# Side-chain chemistry at a nanobody interface with a PLAT domain-containing protein

A surface of strands and loops that mixes acidic, basic and nonpolar side chains poses a chemical problem: a binder must displace water without leaving buried polar groups unpaired. Here that surface belongs to a PLAT domain-containing protein from Paenibacillus, and the binder is a 125-residue nanobody.

Target sequence: MIKKFSAILLTGVLAMSLATSAYAANESLQVISEPGEDNTAGSISGQDKEGKFTFFTTQSGGLNYAKAAVLSSCGGAPIDLEIKGVGSITKAIKLSSSCTYKVRLWNETGGTAKAFLRNWE

Starting nanobody: EVQLVESGGGVVQPGGSLRLSCAASGFTFSRADLYWYRQAAGIERELIASIWDDGTINYVDSVKGRFTISRDNSENTMYLQMNSLRAEDTGLYYCAKYGFRPRSGTDTWSLDYYWGQGTLVTVSS

This is the structural model for those sequences.
């Protein structure tokens, strides 16, 4: 059974353009997870400067609980965020030009969760 | 329940080879980011290699060119092929999965590693 119903639409030409984005350029990604999903959507390079990691949950009729993390291809501890309820968090993080980064979004329950990562302020 | 079981460790001479396996269950293996760590006596665990669900691979400098990480999603198994082994490669080798874990005795959850029990690699003449 297919586990990835919705994430693919946001990454339409993503796989083909990874090789062409080796230069220092502004890049961003978005991950969407419905309740019970654990999704990721592509990766971006760093620029040796501050980027932004944004994570929010949306209204539901019940308990909201979700977590999101930025993971680096260079290893190390992920940078994570947690939301109980309906809310949003933005965190500044420095992204190295020698590493690529992805976001993984665990949505335990509640409404749709979304996360964004960009390699600039 | 998440389970990670390492195998393939043993005693080998310098310059020799070993292949470690990590059999996994209790999660969707094909969607997981997976790691090999090692721990020498008296030292903290150190990351040595990683492989993400999309096939992105990373090695620390001390093992580049000697170790190869791989995964077989049809068998729910990750591997570490270790060649040109050296005495400093001796240690307990763990596979690990990063993920969401409930903490017993609290209402809190955290992102943390799940660990196997480890498999011992001894490189000696």
């Amino acid at each position: 059974m297919i586990k990835k119903f919705s994430a693919i639409l946001l990454t339409g030409v993503l796989a083909m353009s990874l090789a062409t984005s080796a230069y220092a350029a502004n890049e961003s990604l978005q991950v969407i997870s419905e309740p019970g999903e654990d999704n990721t959507a592509g990766s971006i390079s760093g620029q040796d400067k501050e980027g932004k990691f944004t994570f929010f949950t949306t209204q539901s009729g019940g308990l909201n609980y979700a977590k999101a993390a930025v993971l680096s291809s260079c290893g190390g501890a992920p940078i994570d965020l947690e939301i109980k309820g309906v809310g949003s968090i933005t965190k500044a993080i420095k992204l190295s030009s020698s590493c690529t980064y992805k976001v993984r979004l665990w949505n335990e329950t509640g409404g749709t969760a979304k996360a964004f990562l960009r390699n600039w302020e | 329940e998440v389970q990670l079981v390492e195998s393939g460790g043993g005693v080998v001479q310098p310059g020799g080879s070993l292949r470690l396996s990590c059999a996994a269950s209790g999660f969707t293996f094909s969607r997981a980011d997976l790691y090999w760590y090692r721990q020498a006596a008296g030292i903290e665990r150190e990351l040595i290699a990683s492989i993400w669900d999309d096939g992105t691979i990373n090695y620390v400098d001390s093992v580049k060119g000697r170790f190869t990480i791989s995964r077989d999603n049809s068998e729910n198994t990750m591997y570490l092929q270790m060649n040109s082994l050296r005495a400093e490669d001796t240690g307990l080798y763990y596979c690990a999965k990063y993920g969401f874990r409930p903490r017993s005795g609290t209402d809190t959850w955290s992102l943390d590693y799940y660990w196997g029990q480890g498999t011992l690699v001894t490189v000696s003449s």

All structures and binding effects are computed, not measured. Each candidate carries one or more swaps in the parent sequence, the best nanobody so far, and is compared with it. Numbering runs sequentially along each chain, following no antibody scheme.

## Acidic residues of CDR1 and CDR2

The starting nanobody cannot be placed reliably on the target, so its contacts are unknown. The first candidate modifies CDR1 through D33F, and predicted affinity falls. Its placement is also uncertain, so no contact explains the cost of trading a carboxylate for a ring.

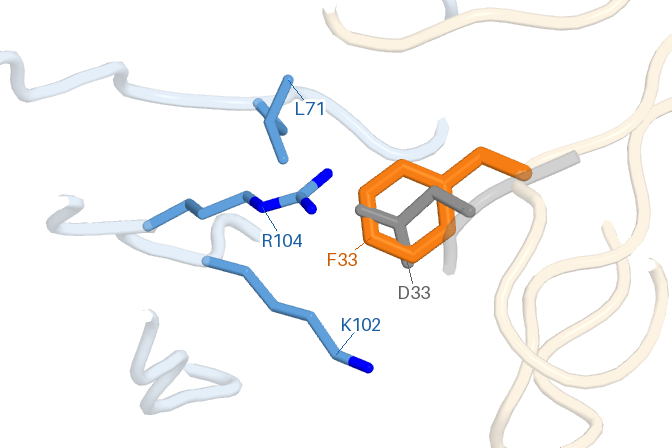
D33F is shown with the old side chain in gray, the new one in orange, and target Leu71, Lys102 and Arg104 in blue. Only one of the repeated predictions is pictured each time, with dashes for its possible hydrogen bonds; a bond that most other predictions lack is treated as absent in the text.

D33V puts a smaller, branched hydrocarbon at the same position. In the modelled complex, this candidate binds less favorably than the parent sequence, again without a settled orientation. Both swaps remove a negative charge, which may matter more than the replacement's size.

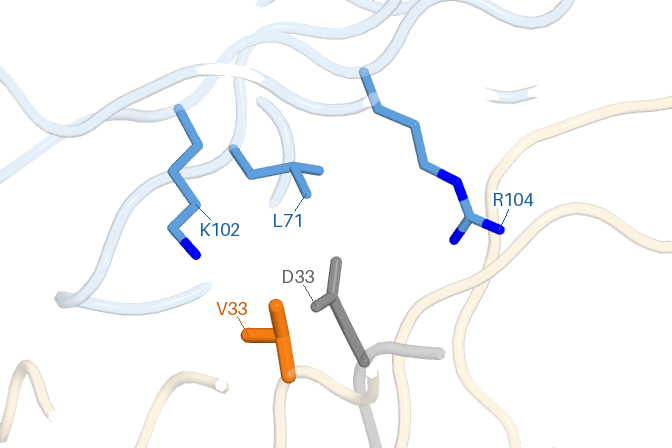
D33V is shown beside target Leu71, Lys102 and Arg104.

In CDR2, D53Y exchanges another aspartate for a phenol. Incorporating it is predicted to reduce affinity. Lost charge is again a possible cause, though the geometry remains unresolved, and the starting nanobody stays the parent sequence.

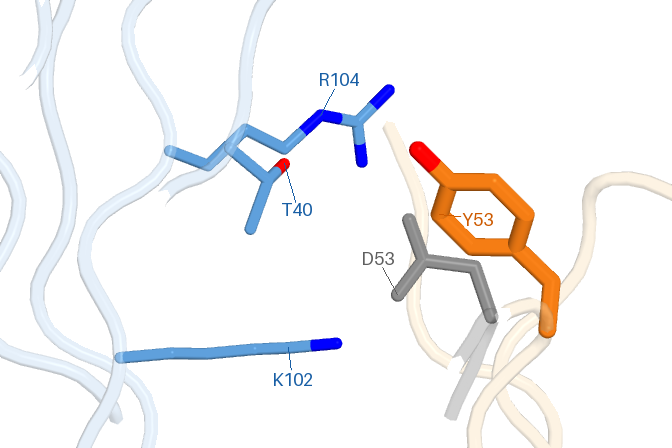
D53Y is shown near target Thr40, Lys102 and Arg104.

## Aromatic residues of CDR3 and CDR2

Y98F and W109L together remove a hydroxyl and shrink an indole to an aliphatic group, at CDR3 positions whose earlier contacts are unknown. The expected effect on affinity is beneficial, and both swaps are carried forward. A defined complex now emerges: binder Phe98 rests against target Leu71 and Pro78, while binder Leu109 meets target Tyr65 and Trp106 and forms backbone hydrogen bonds to Tyr65 and Lys67. Better nonpolar fit is plausible, but this comparison cannot divide the credit.

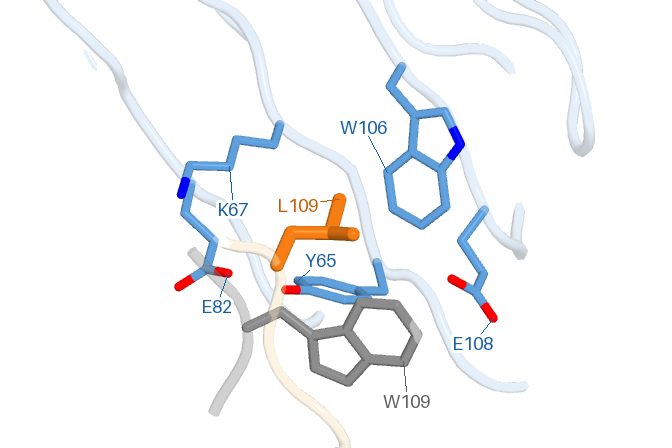
W109L is shown with target Tyr65, Lys67, Glu82, Trp106 and Glu108.

Y113S shortens a CDR3 tyrosine that hydrogen-bonds to the backbone of target Gly76. The swap is expected to weaken binding greatly, and the complex loses its definition. Serine keeps a hydroxyl but probably cannot reach as far.

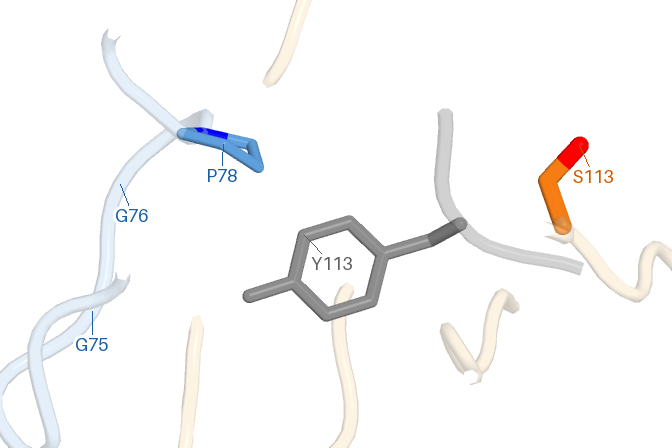
Y113S is shown beside target Gly75, Gly76 and Pro78.

W52D replaces a CDR2 indole that lies across target Leu71, Ser72, Ser73, Thr100, Tyr101 and Lys102. According to the structural model, it sharply decreases binding. No reliable arrangement remains, suggesting that an acid near the target lysine cannot make up for the ring's broad surface.

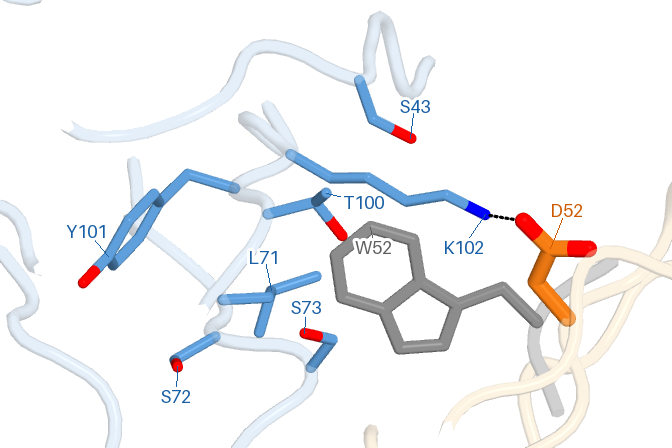
W52D is shown among target residues including Leu71, Ser73, Tyr101 and Lys102.

W52F instead offers those same target residues a smaller aromatic ring. With this modification, predicted affinity falls steeply and the nanobody's position is again uncertain. Aromaticity alone appears insufficient, and the site probably needs tryptophan's size and shape.

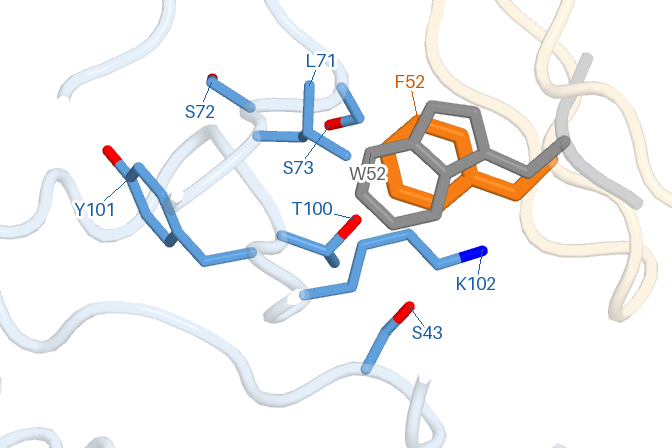
W52F is shown among target residues including Leu71, Ser73, Tyr101 and Lys102.

## Polar and aliphatic contacts across the loops

The next candidate combines D33Y with T56L in CDR2. In the parent sequence, Asp33 forms salt bridges with target Lys102 and Arg104, and binder Thr56 touches target Thr100. In the modelled complex, the candidate binds far less favorably and has no dependable placement. Losing the salt bridges is a likely cause, although the swaps are not separated.

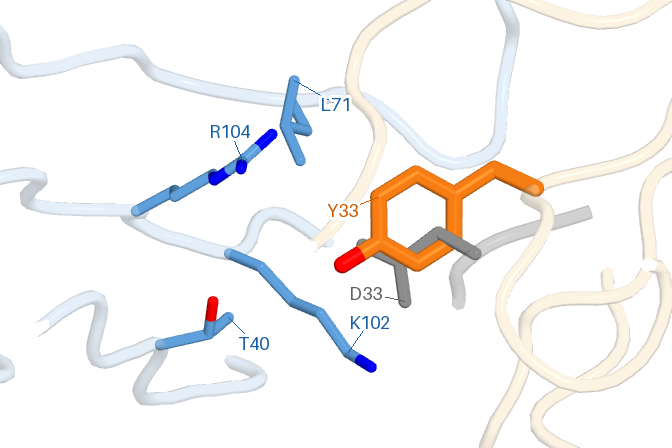
D33Y is shown with target Thr40, Leu71, Lys102 and Arg104.

N58D charges a CDR2 residue lying against target Ser73, while the accompanying L109W restores the indole where leucine meets target Tyr65 and Trp106. Incorporating both is predicted to reduce affinity severely, leaving the contacts unresolved. An unpaired charge, excess bulk or both could be responsible.

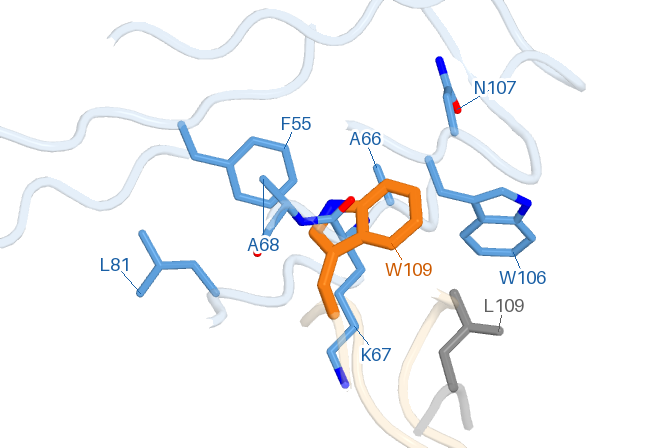
L109W, overlaid on the earlier design's pose, is shown with target residues including Phe55, Lys67, Leu81 and Trp106.

L109T alone gives that leucine's position a smaller, polar side chain. Essentially no effect on affinity is expected, and leucine is retained. Binder Thr109 keeps only the backbone hydrogen bond to target Lys67, and binder Leu111 leaves target Ala69. The packing of Leu109 therefore seems dispensable.

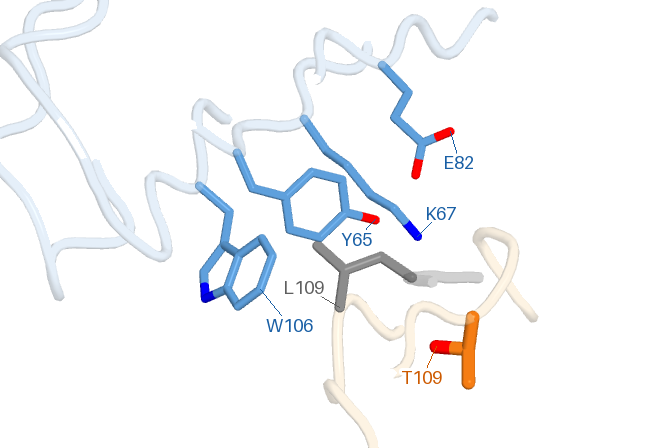
L109T is shown with target Tyr65, Lys67, Glu82 and Trp106.

L111V trims a CDR3 leucine that contacts target Ala69, Pro78 and Asp80. It is expected to improve binding greatly, and it enters the parent sequence. Valine itself makes no persistent contact here. Instead, binder Leu47 reaches target Gly75, binder Phe100 reaches target Ala68, and binder Asp112 forms a salt bridge with target Lys67, while binder Leu109 loses its contacts with target Lys67 and Trp106. The shorter side chain may let the loop settle differently.

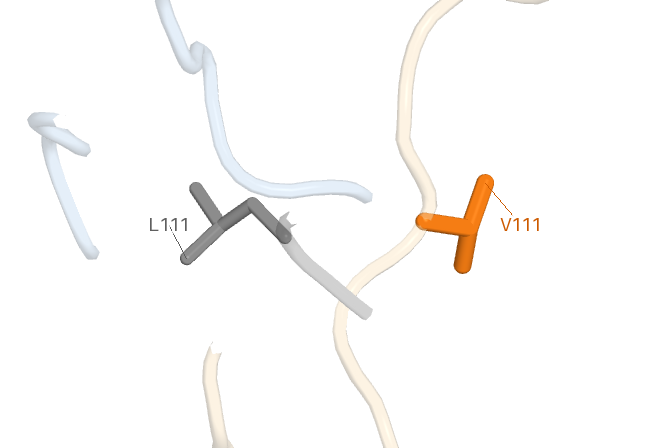
L111V is shown with the old binder overlaid on the new pose and no target residue near enough to draw.

D33Y is now made alone, replacing the aspartate that touches target Leu71 and pairs with Lys102 and Arg104. According to the structural model, it strongly decreases binding, and no clear complex results. Tyrosine is thus costly without T56L, most likely because it cannot balance the target's positive charges.

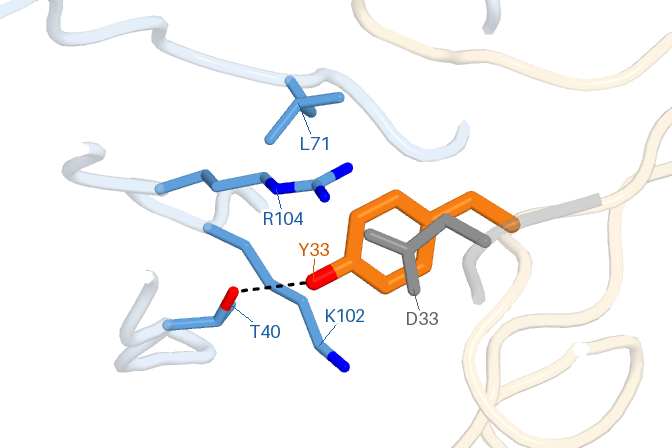
D33Y is shown beside target Thr40, Leu71, Lys102 and Arg104.

Binder Thr56 has no consistent target contact in the current parent sequence. When it is modified through T56I, predicted affinity holds about steady, and the swap is not kept. Isoleucine only grazes target Ser43, Ser73 and Thr100, consistent with a peripheral position.

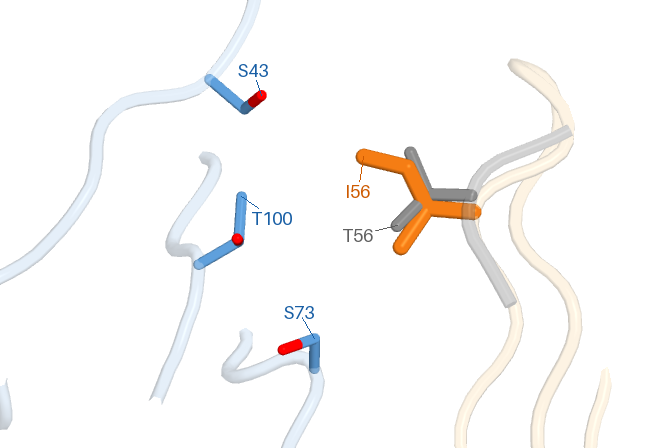
T56I is shown near target Ser43, Ser73 and Thr100.

R31K and D33G alter CDR1 together. Binder Arg31 hydrogen-bonds to the backbone of target Asp38 and, through its own backbone, to target Arg104 despite their like charges, while binder Asp33 supplies its salt bridges. In the modelled complex, this candidate binds much less favorably and cannot be positioned with confidence. The missing carboxylate would fit earlier results, but the lysine's contribution is unknown.

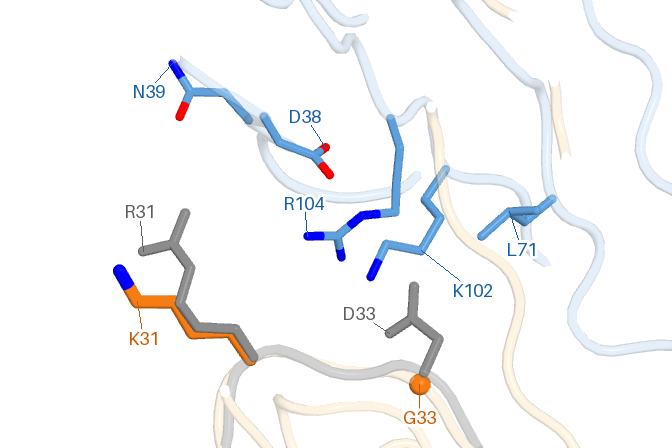
R31K and D33G, overlaid on the earlier design's pose, are shown with target Asp38, Asn39, Leu71, Lys102 and Arg104.

## CDR3 against the target's strands

S110R replaces a serine hydrogen-bonded to target Asp80 with a long, cationic side chain. Incorporating it is predicted to boost affinity, and it is carried forward. Arginine merely brushes target Lys67, but binder Asp107 gains a salt bridge with target Lys84, and binder Thr108 settles against target Tyr65 and Glu82. The contacts that binder Leu47, Phe100 and Asp112 gained with L111V disappear. The benefit seems indirect, arising from a shifted loop.

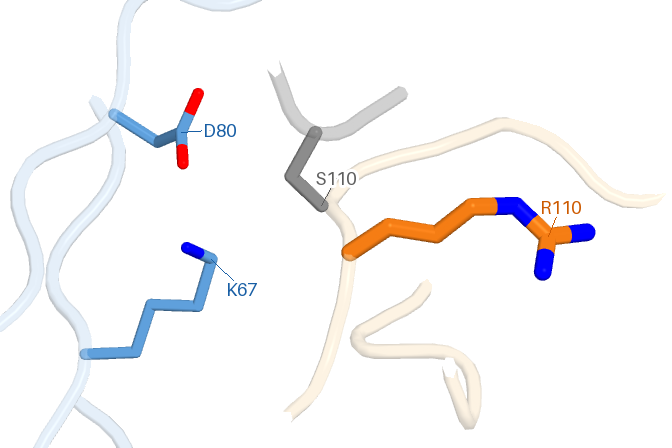
S110R is shown with target Lys67 and Asp80.

F98Y returns a hydroxyl to the ring lying against target Ala69, Leu71, Pro78 and Arg104. The expected effect on affinity is strongly detrimental. Tyrosine keeps the nonpolar neighbors but loses Arg104, and binder Asp107 and Thr108 part from target Lys84 and Glu82, respectively. A hydroxyl is probably hard to accommodate on this patch, which suggests that Y98F contributes to the earlier paired gain.

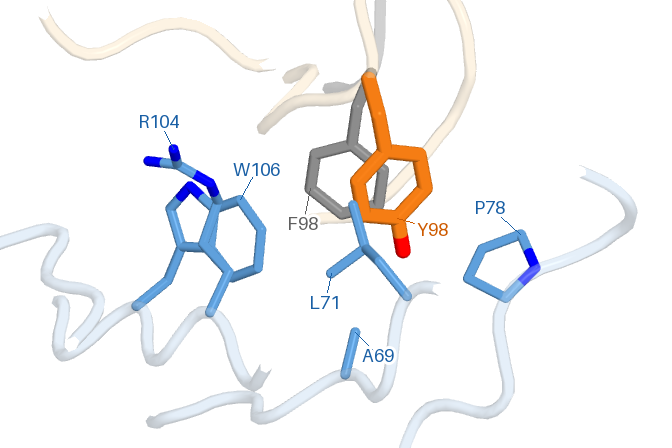
F98Y is shown with target Ala69, Leu71, Pro78, Arg104 and Trp106.

F100K substitutes a flexible cation for a ring that contacts target Asp38, Lys67, Ala69, Arg104 and Trp106. According to the structural model, it greatly decreases binding. Lysine still touches Trp106 and forms a salt bridge with target Glu108, but the ring's other contacts vanish and neighboring packing shifts. The new ion pair apparently cannot repay that loss.

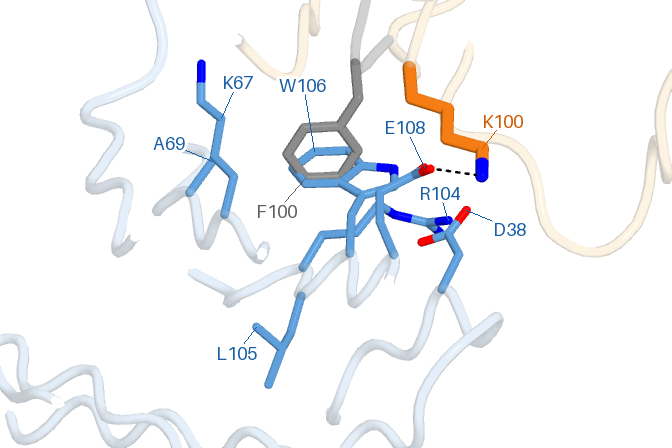
F100K is shown among target residues including Asp38, Lys67, Arg104, Trp106 and Glu108.

## The assembled interface

The best design carries Y98F, W109L, S110R and L111V. It is predicted to bind far better than the starting nanobody, through a confidently modelled interface.

Final nanobody: EVQLVESGGGVVQPGGSLRLSCAASGFTFSRADLYWYRQAAGIERELIASIWDDGTINYVDSVKGRFTISRDNSENTMYLQMNSLRAEDTGLYYCAKFGFRPRSGTDTLRVDYYWGQGTLVTVSS

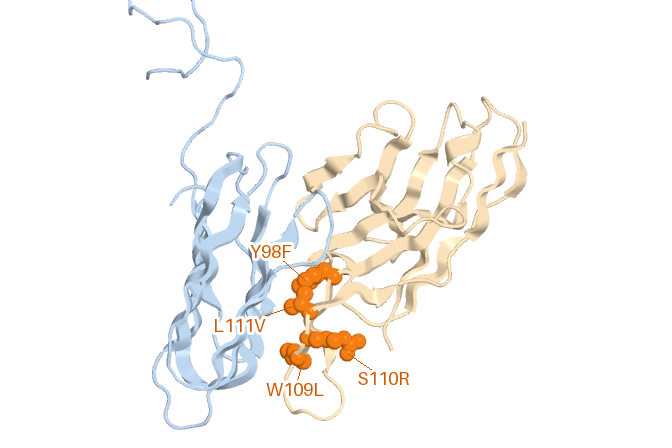
The final complex is shown with the target in pale blue, the binder in pale orange, and side chains that differ from the start as orange spheres.

The predictions favor a binder with aspartates at positions 33 and 53, facing target Lys102 and Arg104. They also favor particular binder rings: tryptophan at 52 for broad packing, phenylalanines at 98 and 100 over the strands around target Ala69, and tyrosine at 113 to reach the backbone of target Gly76. Elsewhere in CDR3, valine at 111 and arginine at 110 are preferred, apparently for how they arrange the loop, although in the final complex the valine also contacts target Lys67, Ala69, Pro78 and Asp80.

The binder tolerates isoleucine at 56 and threonine at 109 without predicted gain. The changes to avoid are removing the acid at 33 or 53, shrinking Trp52 or Tyr113, adding a hydroxyl to Phe98, and trading the ring of Phe100 for a positive charge.